Student: What is the starting design, and how does it sit?

Tutor: It is a nanobody against a nucleotidyl transferase domain-containing protein from unclassified Candidatus Omnitrophota. Every structure and binding effect here is a model's prediction, with no experiment behind it.

Student: The target reads: MKAAILCTDYGGRTLSLTANKPKALLPVRGRPIIEFIVRKVQLLEEVDKIFIVTNHRFYSEFKKWQENFFSKKPIDLIDSNTDGLGNNSGVIKWLVFLIEKGKIDDDLIVIDGNNLFDFDLSAFIKFAKGEYSKNVVGVYNLNGKFKSNRFDIVKLDDKKRIVDFLKNSPRGNSLKFVSTCICFFPKEKLFLFKEYINKRGEAEKIDSYLEWLIKKDEVFGFEFHGNWINVRDLDSYTEAIFIF

The nanobody reads: QVQLVESGGGSVQAGGSLRLSCAASGQTSSIFSIGWFRQAPGKEREGVAALIIRSGRTYYADSVKGRFTVSLDNAKNTVYLQMNSLKPEDTALYYCAAMVVDDDSDEVSYLFSYWGQGTQVTVSA

A model of the two together, with the target as the first chain:
Amino acid sequence: MKAAILCTDYGGRTLSLTANKPKALLPVRGRPIIEFIVRKVQLLEEVDKIFIVTNHRFYSEFKKWQENFFSKKPIDLIDSNTDGLGNNSGVIKWLVFLIEKGKIDDDLIVIDGNNLFDFDLSAFIKFAKGEYSKNVVGVYNLNGKFKSNRFDIVKLDDKKRIVDFLKNSPRGNSLKFVSTCICFFPKEKLFLFKEYINKRGEAEKIDSYLEWLIKKDEVFGFEFHGNWINVRDLDSYTEAIFIF
Amino acid sequence: QVQLVESGGGSVQAGGSLRLSCAASGQTSSIFSIGWFRQAPGKEREGVAALIIRSGRTYYADSVKGRFTVSLDNAKNTVYLQMNSLKPEDTALYYCAAMVVDDDSDEVSYLFSYWGQGTQVTVSA
């Protein structure tokens, strides 16, 4: 199985949080966020290679981090400018490029590089590869927390299939789950990324692909428990420092 | 530049309360957030609680949630940590720290770059 960590999103406007720093290299407890992700992924026996996807602007900073980081798994750092994709390429175009250039004929785990979490991925992978490999998205219950309308609500059926994404749902909705952007895709289903690009064009977020994918194939939700933060701004970054 | 001074540490029995203060001075308008950290003997320093100055939002470590409360007195440029239902495990040197934003360079100091000297909290069984 291969892993892809997506470090291409600068996010929206912040108090200079993303001006000159990639979010995935922001330190939490003296370590960059990407290091927490890699430490979780490298514990998966099934993972034989990790790809870190970055845009050209920050490639040298990720390279410097990689040179000073010991990983149990091979890490390939992917620069957006190497094959002329340009600065405005969406995340799905990057995954298609990665799959075709890397000749990936294997199951793929995809993780947003702005994710910080303390849960292990072993149960998620075991669920995803059960009797047959299936599309799976990690979901997280925001119950009891005040959040802005910055998350799309994931609607699950009683078999844990994702049936809808509810955009900008009001606080106090009975729906509880959000996408963590921790995803598993079987090797047999990787061709659907290119089909998405041909029909829809660019996407800034993996969630746009998932919203399309639930109309084409089954996508299951796996509930994570513990702490999860998508680091988007100085507020969420401050929260991350005190939770993790 | 920012200076931080902690006070209010001491010894208390389990179940007791203490209130720590973090007085800020200097370029206090540059402060984005004030955080409380602690370090127990033989352990790494850990985050306890934080307050975002502009929004008033607060964050807490799971180990202290529901027992500790952080608050701001804007008039005194002082952040408080109210510690209730104290446990022996809360024994540590407590620090306040500031994360600042430099408007001129638009650079984010993603570190808590200004630290107080610390104040000792000791909770006996």
């Amino acid at each position: 199985m291969k892993a892809a960590i997506l470090c291409t999103d600068y996010g929206g406007r912040t108090l200079s949080l993303t001006a000159n720093k990639p979010k995935a290299l922001l330190p939490v407890r003296g370590r960059p966020i990407i290091e927490f992700i890699v430490r979780k992924v490298q514990l998966l026996e099934e993972v034989d290679k990790i790809f870190i996807v970055t845009n050209h602007r920050f490639y040298s900073e990720f390279k410097k981090w990689q040179e000073n980081f010991f990983s149990k798994k091979p890490i390939d750092l992917i620069d957006s400018n190497t094959d002329g994709l340009g600065n405005n390429s969406g995340v799905i175009k990057w995954l298609v490029f990665l799959i075709e250039k890397g000749k990936i004929d294997d199951d793929l785990i995809v993780i947003d590089g702005n994710n910080l979490f303390d849960f292990d991925l072993s149960a998620f992978i075991k669920f995803a590869k059960g009797e047959y490999s299936k599309n799976v998205v990690g979901v997280y219950n925001l119950n009891g927390k005040f959040k802005s309308n910055r998350f799309d609500i994931v609607k699950l059926d009683d078999k844990k299939r994702i049936v809808d994404f509810l955009k900008n749902s009001p606080r106090g909705n009975s729906l509880k789950f959000v996408s963590t952007c921790i995803c598993f895709f079987p090797k047999e289903k990787l061709f659907l990324f290119k089909e998405y690009i041909n029909k829809r064009g660019e996407a800034e977020k993996i969630d746009s692909y998932l919203e399309w994918l639930i109309k084409k194939d089954e996508v299951f939700g796996f509930e994570f428990h513990g702490n999860w933060i998508n680091v988007r701004d100085l507020d969420s970054y401050t929260e991350a420092i005190f939770i993790f | 530049q920012v200076q931080l001074v902690e006070s209010g540490g001491g010894s208390v029995q389990a179940g007791g309360s203490l209130r720590l203060s973090c007085a800020a001075s200097g370029q206090t308008s540059s402060i984005f957030s004030i955080g409380w950290f602690r370090q127990a003997p033989g352990k790494e320093r850990e985050g306890v609680a934080a307050l975002i100055i502009r929004s008033g939002r607060t964050y807490y470590a799971d180990s202290v949630k529901g027992r500790f409360t952080v608050s701001l007195d804007n008039a005194k440029n002082t952040v408080y940590l109210q510690m209730n239902s104290l446990k022996p495990e809360d024994t540590a040197l407590y620090y306040c720290a500031a994360m600042v934003v430099d408007d001129d360079s638009d650079e984010v100091s993603y570190l808590f770059s200004y630290w107080g000297q610390g104040t000792q909290v000791t909770v006996s069984a």

Tutor: Numbering is sequential along each chain, with no antibody scheme. The binder mainly covers the target's helix from L234 to I243. Binder F32 lies against L234, I52 against T238, and M99 against Y237, while F37, A50 and F112 gather around I241 and F242. In CDR2, R57 forms a salt bridge with target D235, and Y59 spans D235, T238 and E239. From CDR3, Y110 and L111 reach a target loop.

Student: What does the trial of S33G+Y59T give?

Tutor: It scores far below the start, with no reliable pose. Binder S33 only grazed target T238, whereas Y59 covered a stretch of helix. Threonine probably cannot fill the ring's place, though glycine may also loosen CDR1.

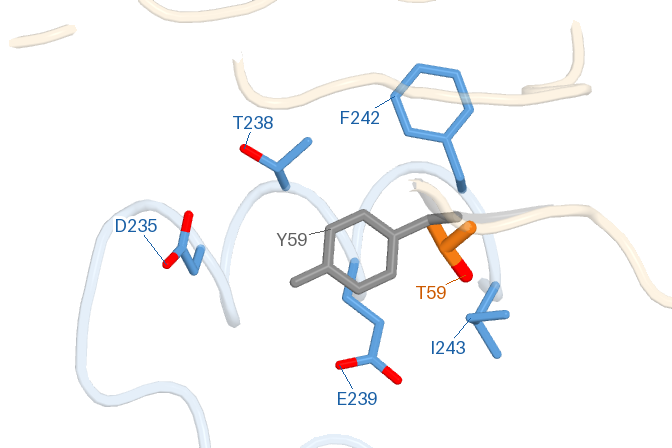
Y59T overlaid on the earlier pose near target D235, T238 and E239, with the old side chain gray, the new orange and target residues blue. Each close-up shows one of several predicted models, with close polar atoms joined by dashes; some don't hold up in repeat predictions, and the text doesn't count them.

Student: And Y59D+F112Y?

Tutor: The predicted effect is strongly negative, and the placement becomes uncertain. Aspartate would face the target's acidic D235 and E239, while tyrosine brings a hydroxyl to nonpolar I241 and F242. Either could be costly.

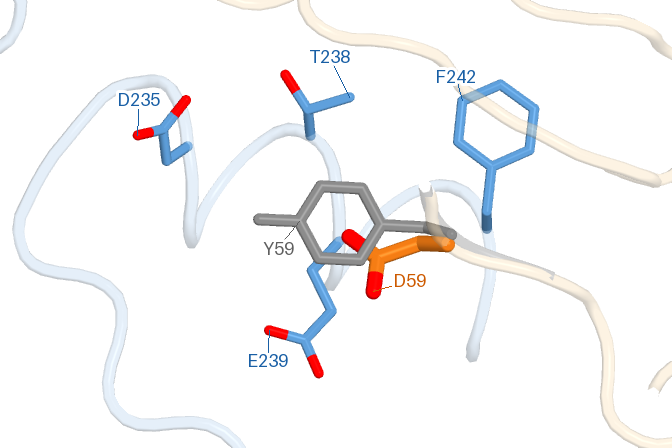
Y59D overlaid on the earlier pose beside target D235, T238 and E239.

Student: What about Y59R+F112Y?

Tutor: Again it scores far below the start, without a dependable pose. Arginine should suit the target's acids, yet offers no rescue. Losing the ring at 59 or sharing F112Y could explain both results.

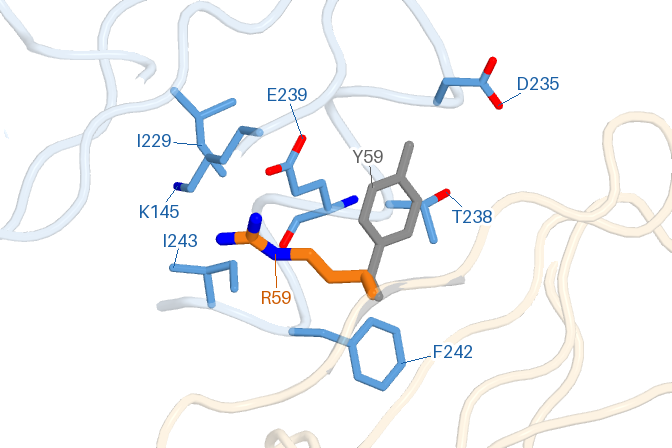
Y59R overlaid on the earlier pose near target D235, E239 and F242.

Student: How does E107G+Y110D fare in CDR3?

Tutor: The modelled interface improves, making this the incumbent, our running best. Binder Y110 lay against target K21 and L26 and hydrogen-bonded to Y237 through backbone. Aspartate holds no lasting contact, nor does either residue at 107, and binder L111 leaves P27. These losses don't explain the gain.

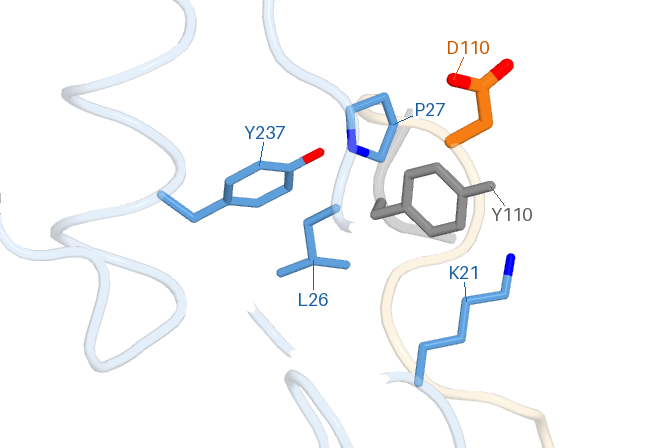
Y110D with target K21, L26, P27 and Y237.

Student: On that background, F32L+A50L?

Tutor: It is predicted to bind much worse, and no convincing pose emerges. Binder F32 rested on target L234 and D235, and little A50 on F242. Leucine may cover too little at the first position or crowd the second.

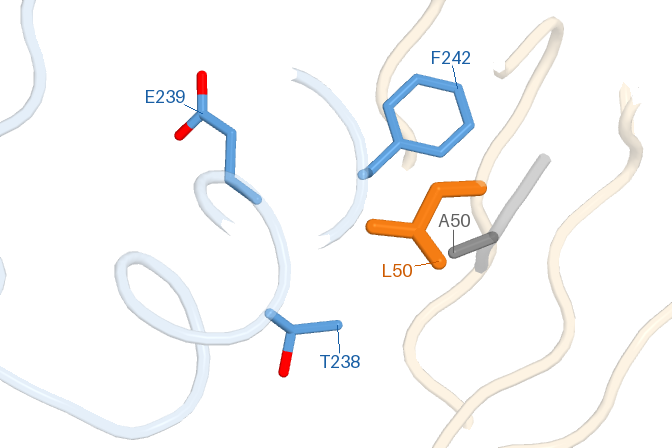
A50L beside target T238, E239 and F242.

Student: What comes of D106L+F112L?

Tutor: This scores above the incumbent and replaces it. Position 106 trades a faint touch on target N20 for one on A19, and 112 loses its steady hold on I241 and F242. Elsewhere, binder S33 now packs and hydrogen-bonds with T238, Y59's hydrogen bond moves to D235's backbone, and F32 and R57 stop packing against D235. A subtle reseating may help, but neither replacement can be credited alone.

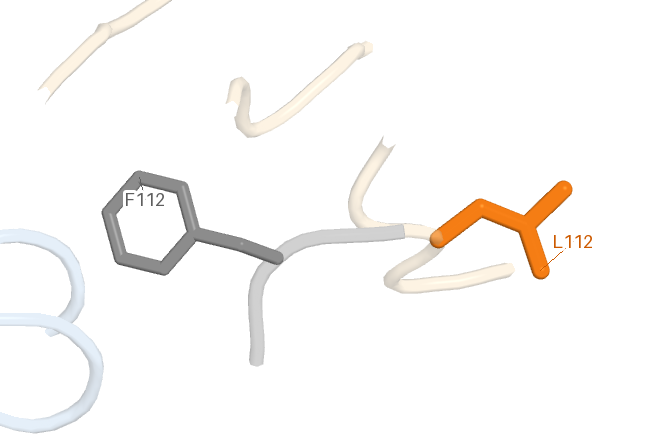
F112L with the old binder overlaid on the new pose and no target residue close enough to draw.

Student: Then I52L+L111I?

Tutor: The modelled interface deteriorates sharply, leaving no trustworthy pose. Binder I52 lay against target D235 and T238, and L111 against Y237. Both replacements preserve size and hydrophobicity, so branching may matter at one or both sites.

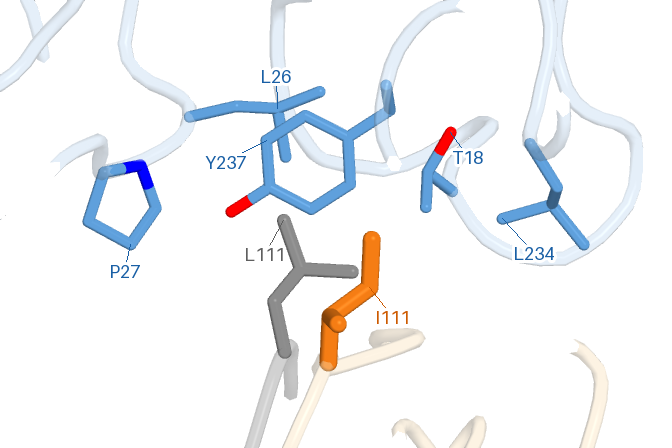
L111I near target L26, P27 and Y237.

Student: What happens with I34F+R57W?

Tutor: It falls far below the incumbent, with its docking unresolved. Binder I34 only brushed target F242, and R57 brushed F146 and D235. Phenylalanine could strain the nanobody's core, while tryptophan removes a positive charge near D235.

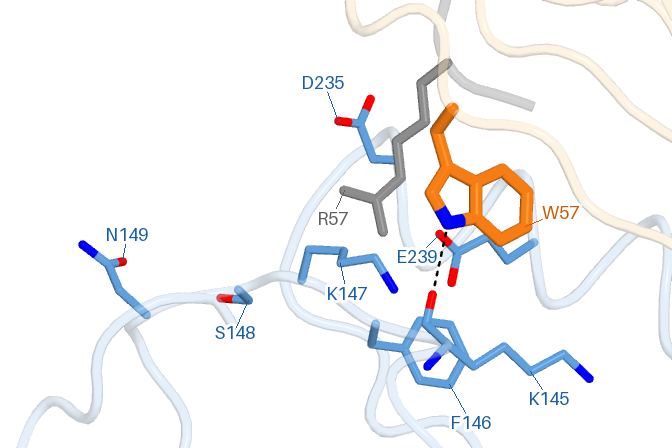
R57W near target F146, K147, S148 and D235.

Student: And R57Q+Y59E, both in CDR2?

Tutor: The effect is predicted to be heavily negative, with no settled pose. Binder Y59 bonded to target D235's backbone and covered T238, E239 and I243. Trading that ring for an acid while neutralizing R57 plausibly suits this acidic face poorly.

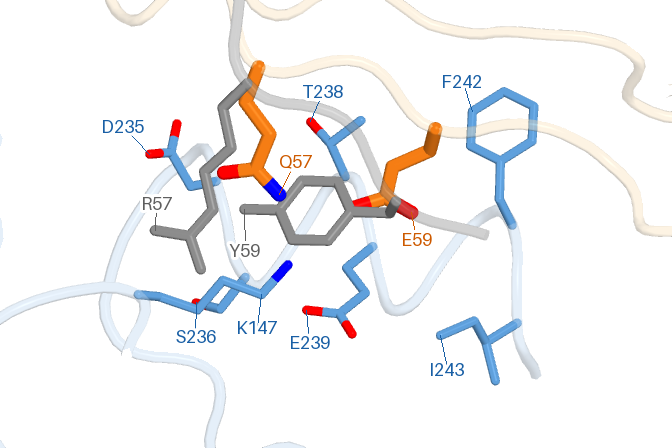
R57Q+Y59E near target K147, D235 and E239.

Student: How about M99Y+S109N?

Tutor: Predicted binding is much worse, and the model cannot place it reliably. Binder M99 nestled against target Y237 and I241, where a rigid ring may fit less easily. S109 had no persistent contact, but its replacement could affect CDR3's shape.

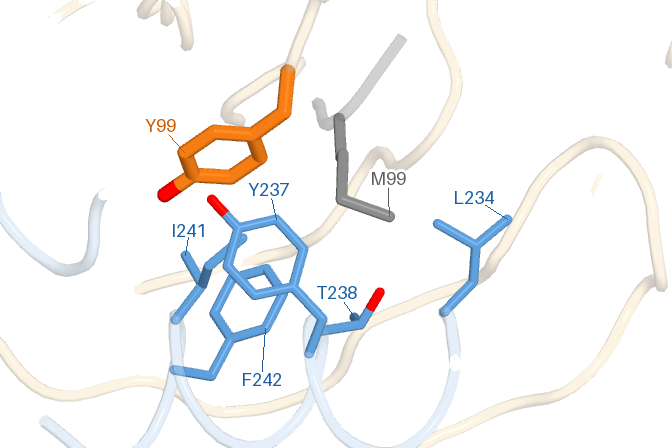
M99Y among target Y237, T238, I241 and F242.

Student: What does G35F+Y59H do?

Tutor: It scores below the incumbent, in a shifted pose. Where binder G35 hardly met target F242, phenylalanine presses on T238, I241 and F242. Histidine contacts E239 and F242, giving up tyrosine's backbone bond. Binder F37 also loses F242, and M99 loses I241. The added bulk may displace established contacts.

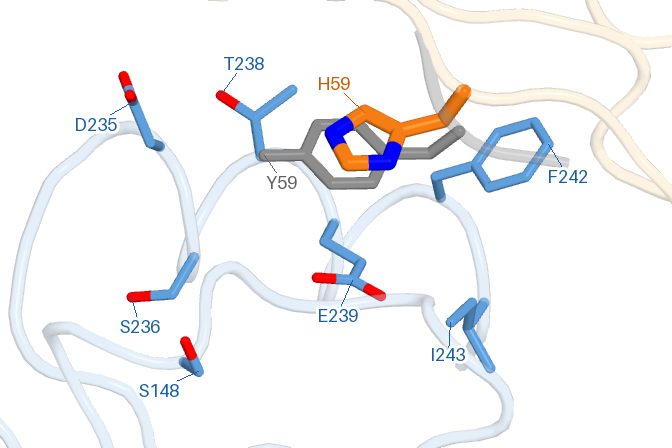
Y59H beside target D235, E239 and F242.

Student: And R57E+M99Y?

Tutor: The predicted effect is negative, despite new contacts. Binder E57 forms a salt bridge with target K147, V101 reaches L17, and L111 regains P27. Tyrosine at 99 lies on I241 and F242, abandoning Y237. So M99Y can accompany a defined pose, although both trials containing it lose ground.

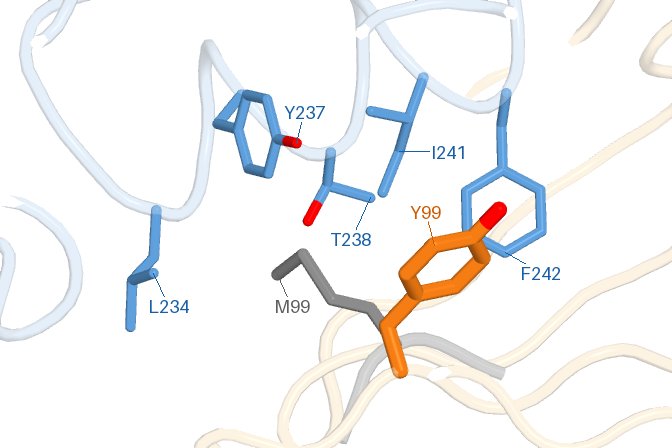
M99Y with target Y237, I241 and F242.

Student: What of A98D+S113I?

Tutor: The modelled interface deteriorates badly, and no pose is credible. Neither binder residue held the target steadily, so contacts don't explain it. A charge at CDR3's base might disturb the fold.

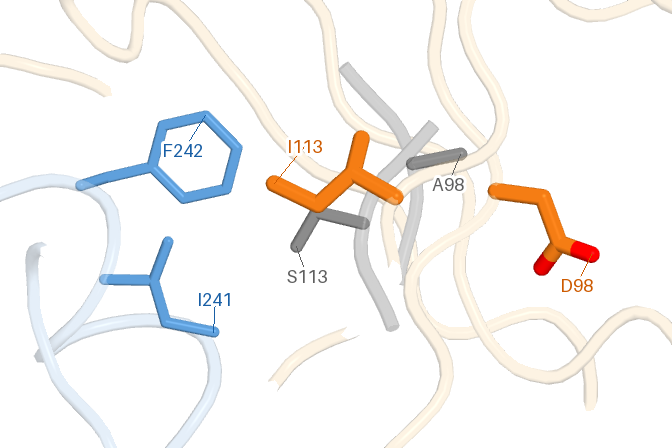
A98D+S113I with target I241 and F242.

Student: How does G35D+S109T compare?

Tutor: It scores far below the incumbent, with no firm placement. Binder G35 sat just by target F242, an unwelcoming neighbour for a carboxylate. With G35F, this suggests limited room, though S109T, at a position without steady contact, may contribute.

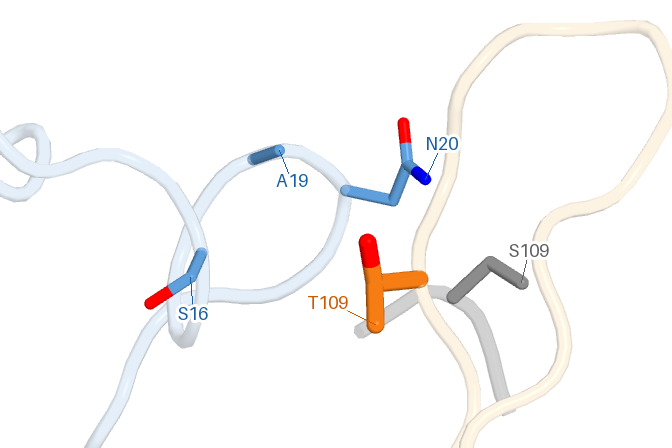
S109T overlaid on the earlier pose near target S16, A19 and N20.

Student: And F32R+S33R in CDR1?

Tutor: It is predicted to bind far worse and finds no reliable pose. Binder F32 covered target L234, and S33 hydrogen-bonded to T238. Long, charged arginines seem ill suited to either a nonpolar contact or a snug polar one.

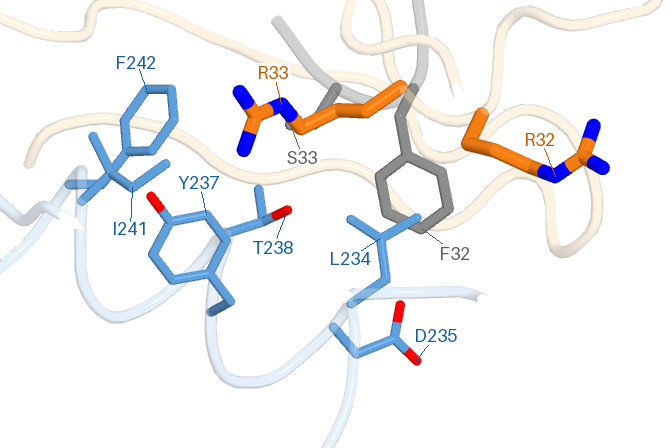
F32R+S33R near target L234, D235 and T238.

Student: What about S105G+L111G?

Tutor: The modelled interface improves, and this becomes the incumbent. Position 105, previously without steady contact, skims target S16. Position 111 exchanges packing on Y237 for light touches on P27, Y237 and I241, while binder M99 gains T238. Glycines may let CDR3 settle more comfortably, but their contributions aren't separated.

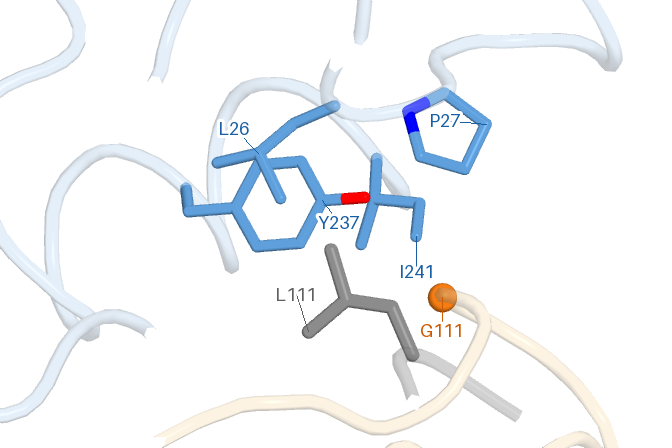
L111G near target L26, P27, Y237 and I241.

Student: Which design is best overall?

Tutor: That one, which carries S105G+D106L+E107G+Y110D+L111G+F112L and scores far above the start, with a confidently predicted interface. Its sequence is: QVQLVESGGGSVQAGGSLRLSCAASGQTSSIFSIGWFRQAPGKEREGVAALIIRSGRTYYADSVKGRFTVSLDNAKNTVYLQMNSLKPEDTALYYCAAMVVDDDGLGVSDGLSYWGQGTQVTVSA

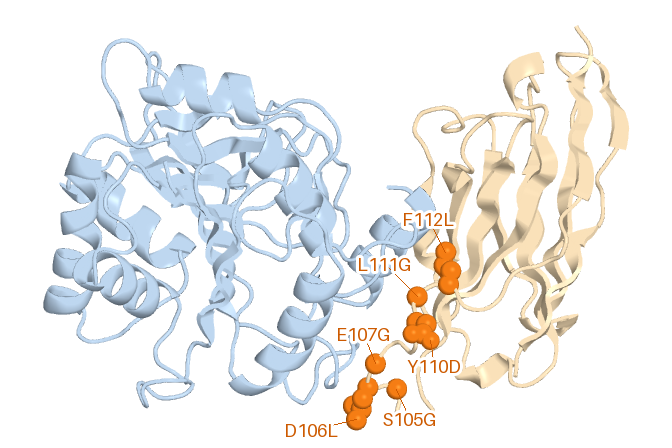
The final complex, with the target pale blue, the binder pale orange and side chains differing from the start as orange spheres.

Student: So what does this target want from a binder?

Tutor: The predictions favor mostly nonpolar coverage of its helix. In the best design, binder F32 and V101 cover target L234, M99 and V108 cover Y237, and I52 meets D235 and T238. Binder F37, A50 and L112 surround F242, with L112 again reaching I241.

They also favor a few well-placed polar groups: small S33 bonding to target T238, positive R57 pairing with D235 and bonding to S148, and aromatic Y59 lying along the helix while bonding to D235's backbone.

They disfavor replacing binder Y59, adding bulk or charge at 33 or 35, enlarging A50, and putting a ring at 99. Every gain comes from CDR3, mostly through smaller side chains. Since all replacements come in pairs, these preferences for individual positions remain inferences.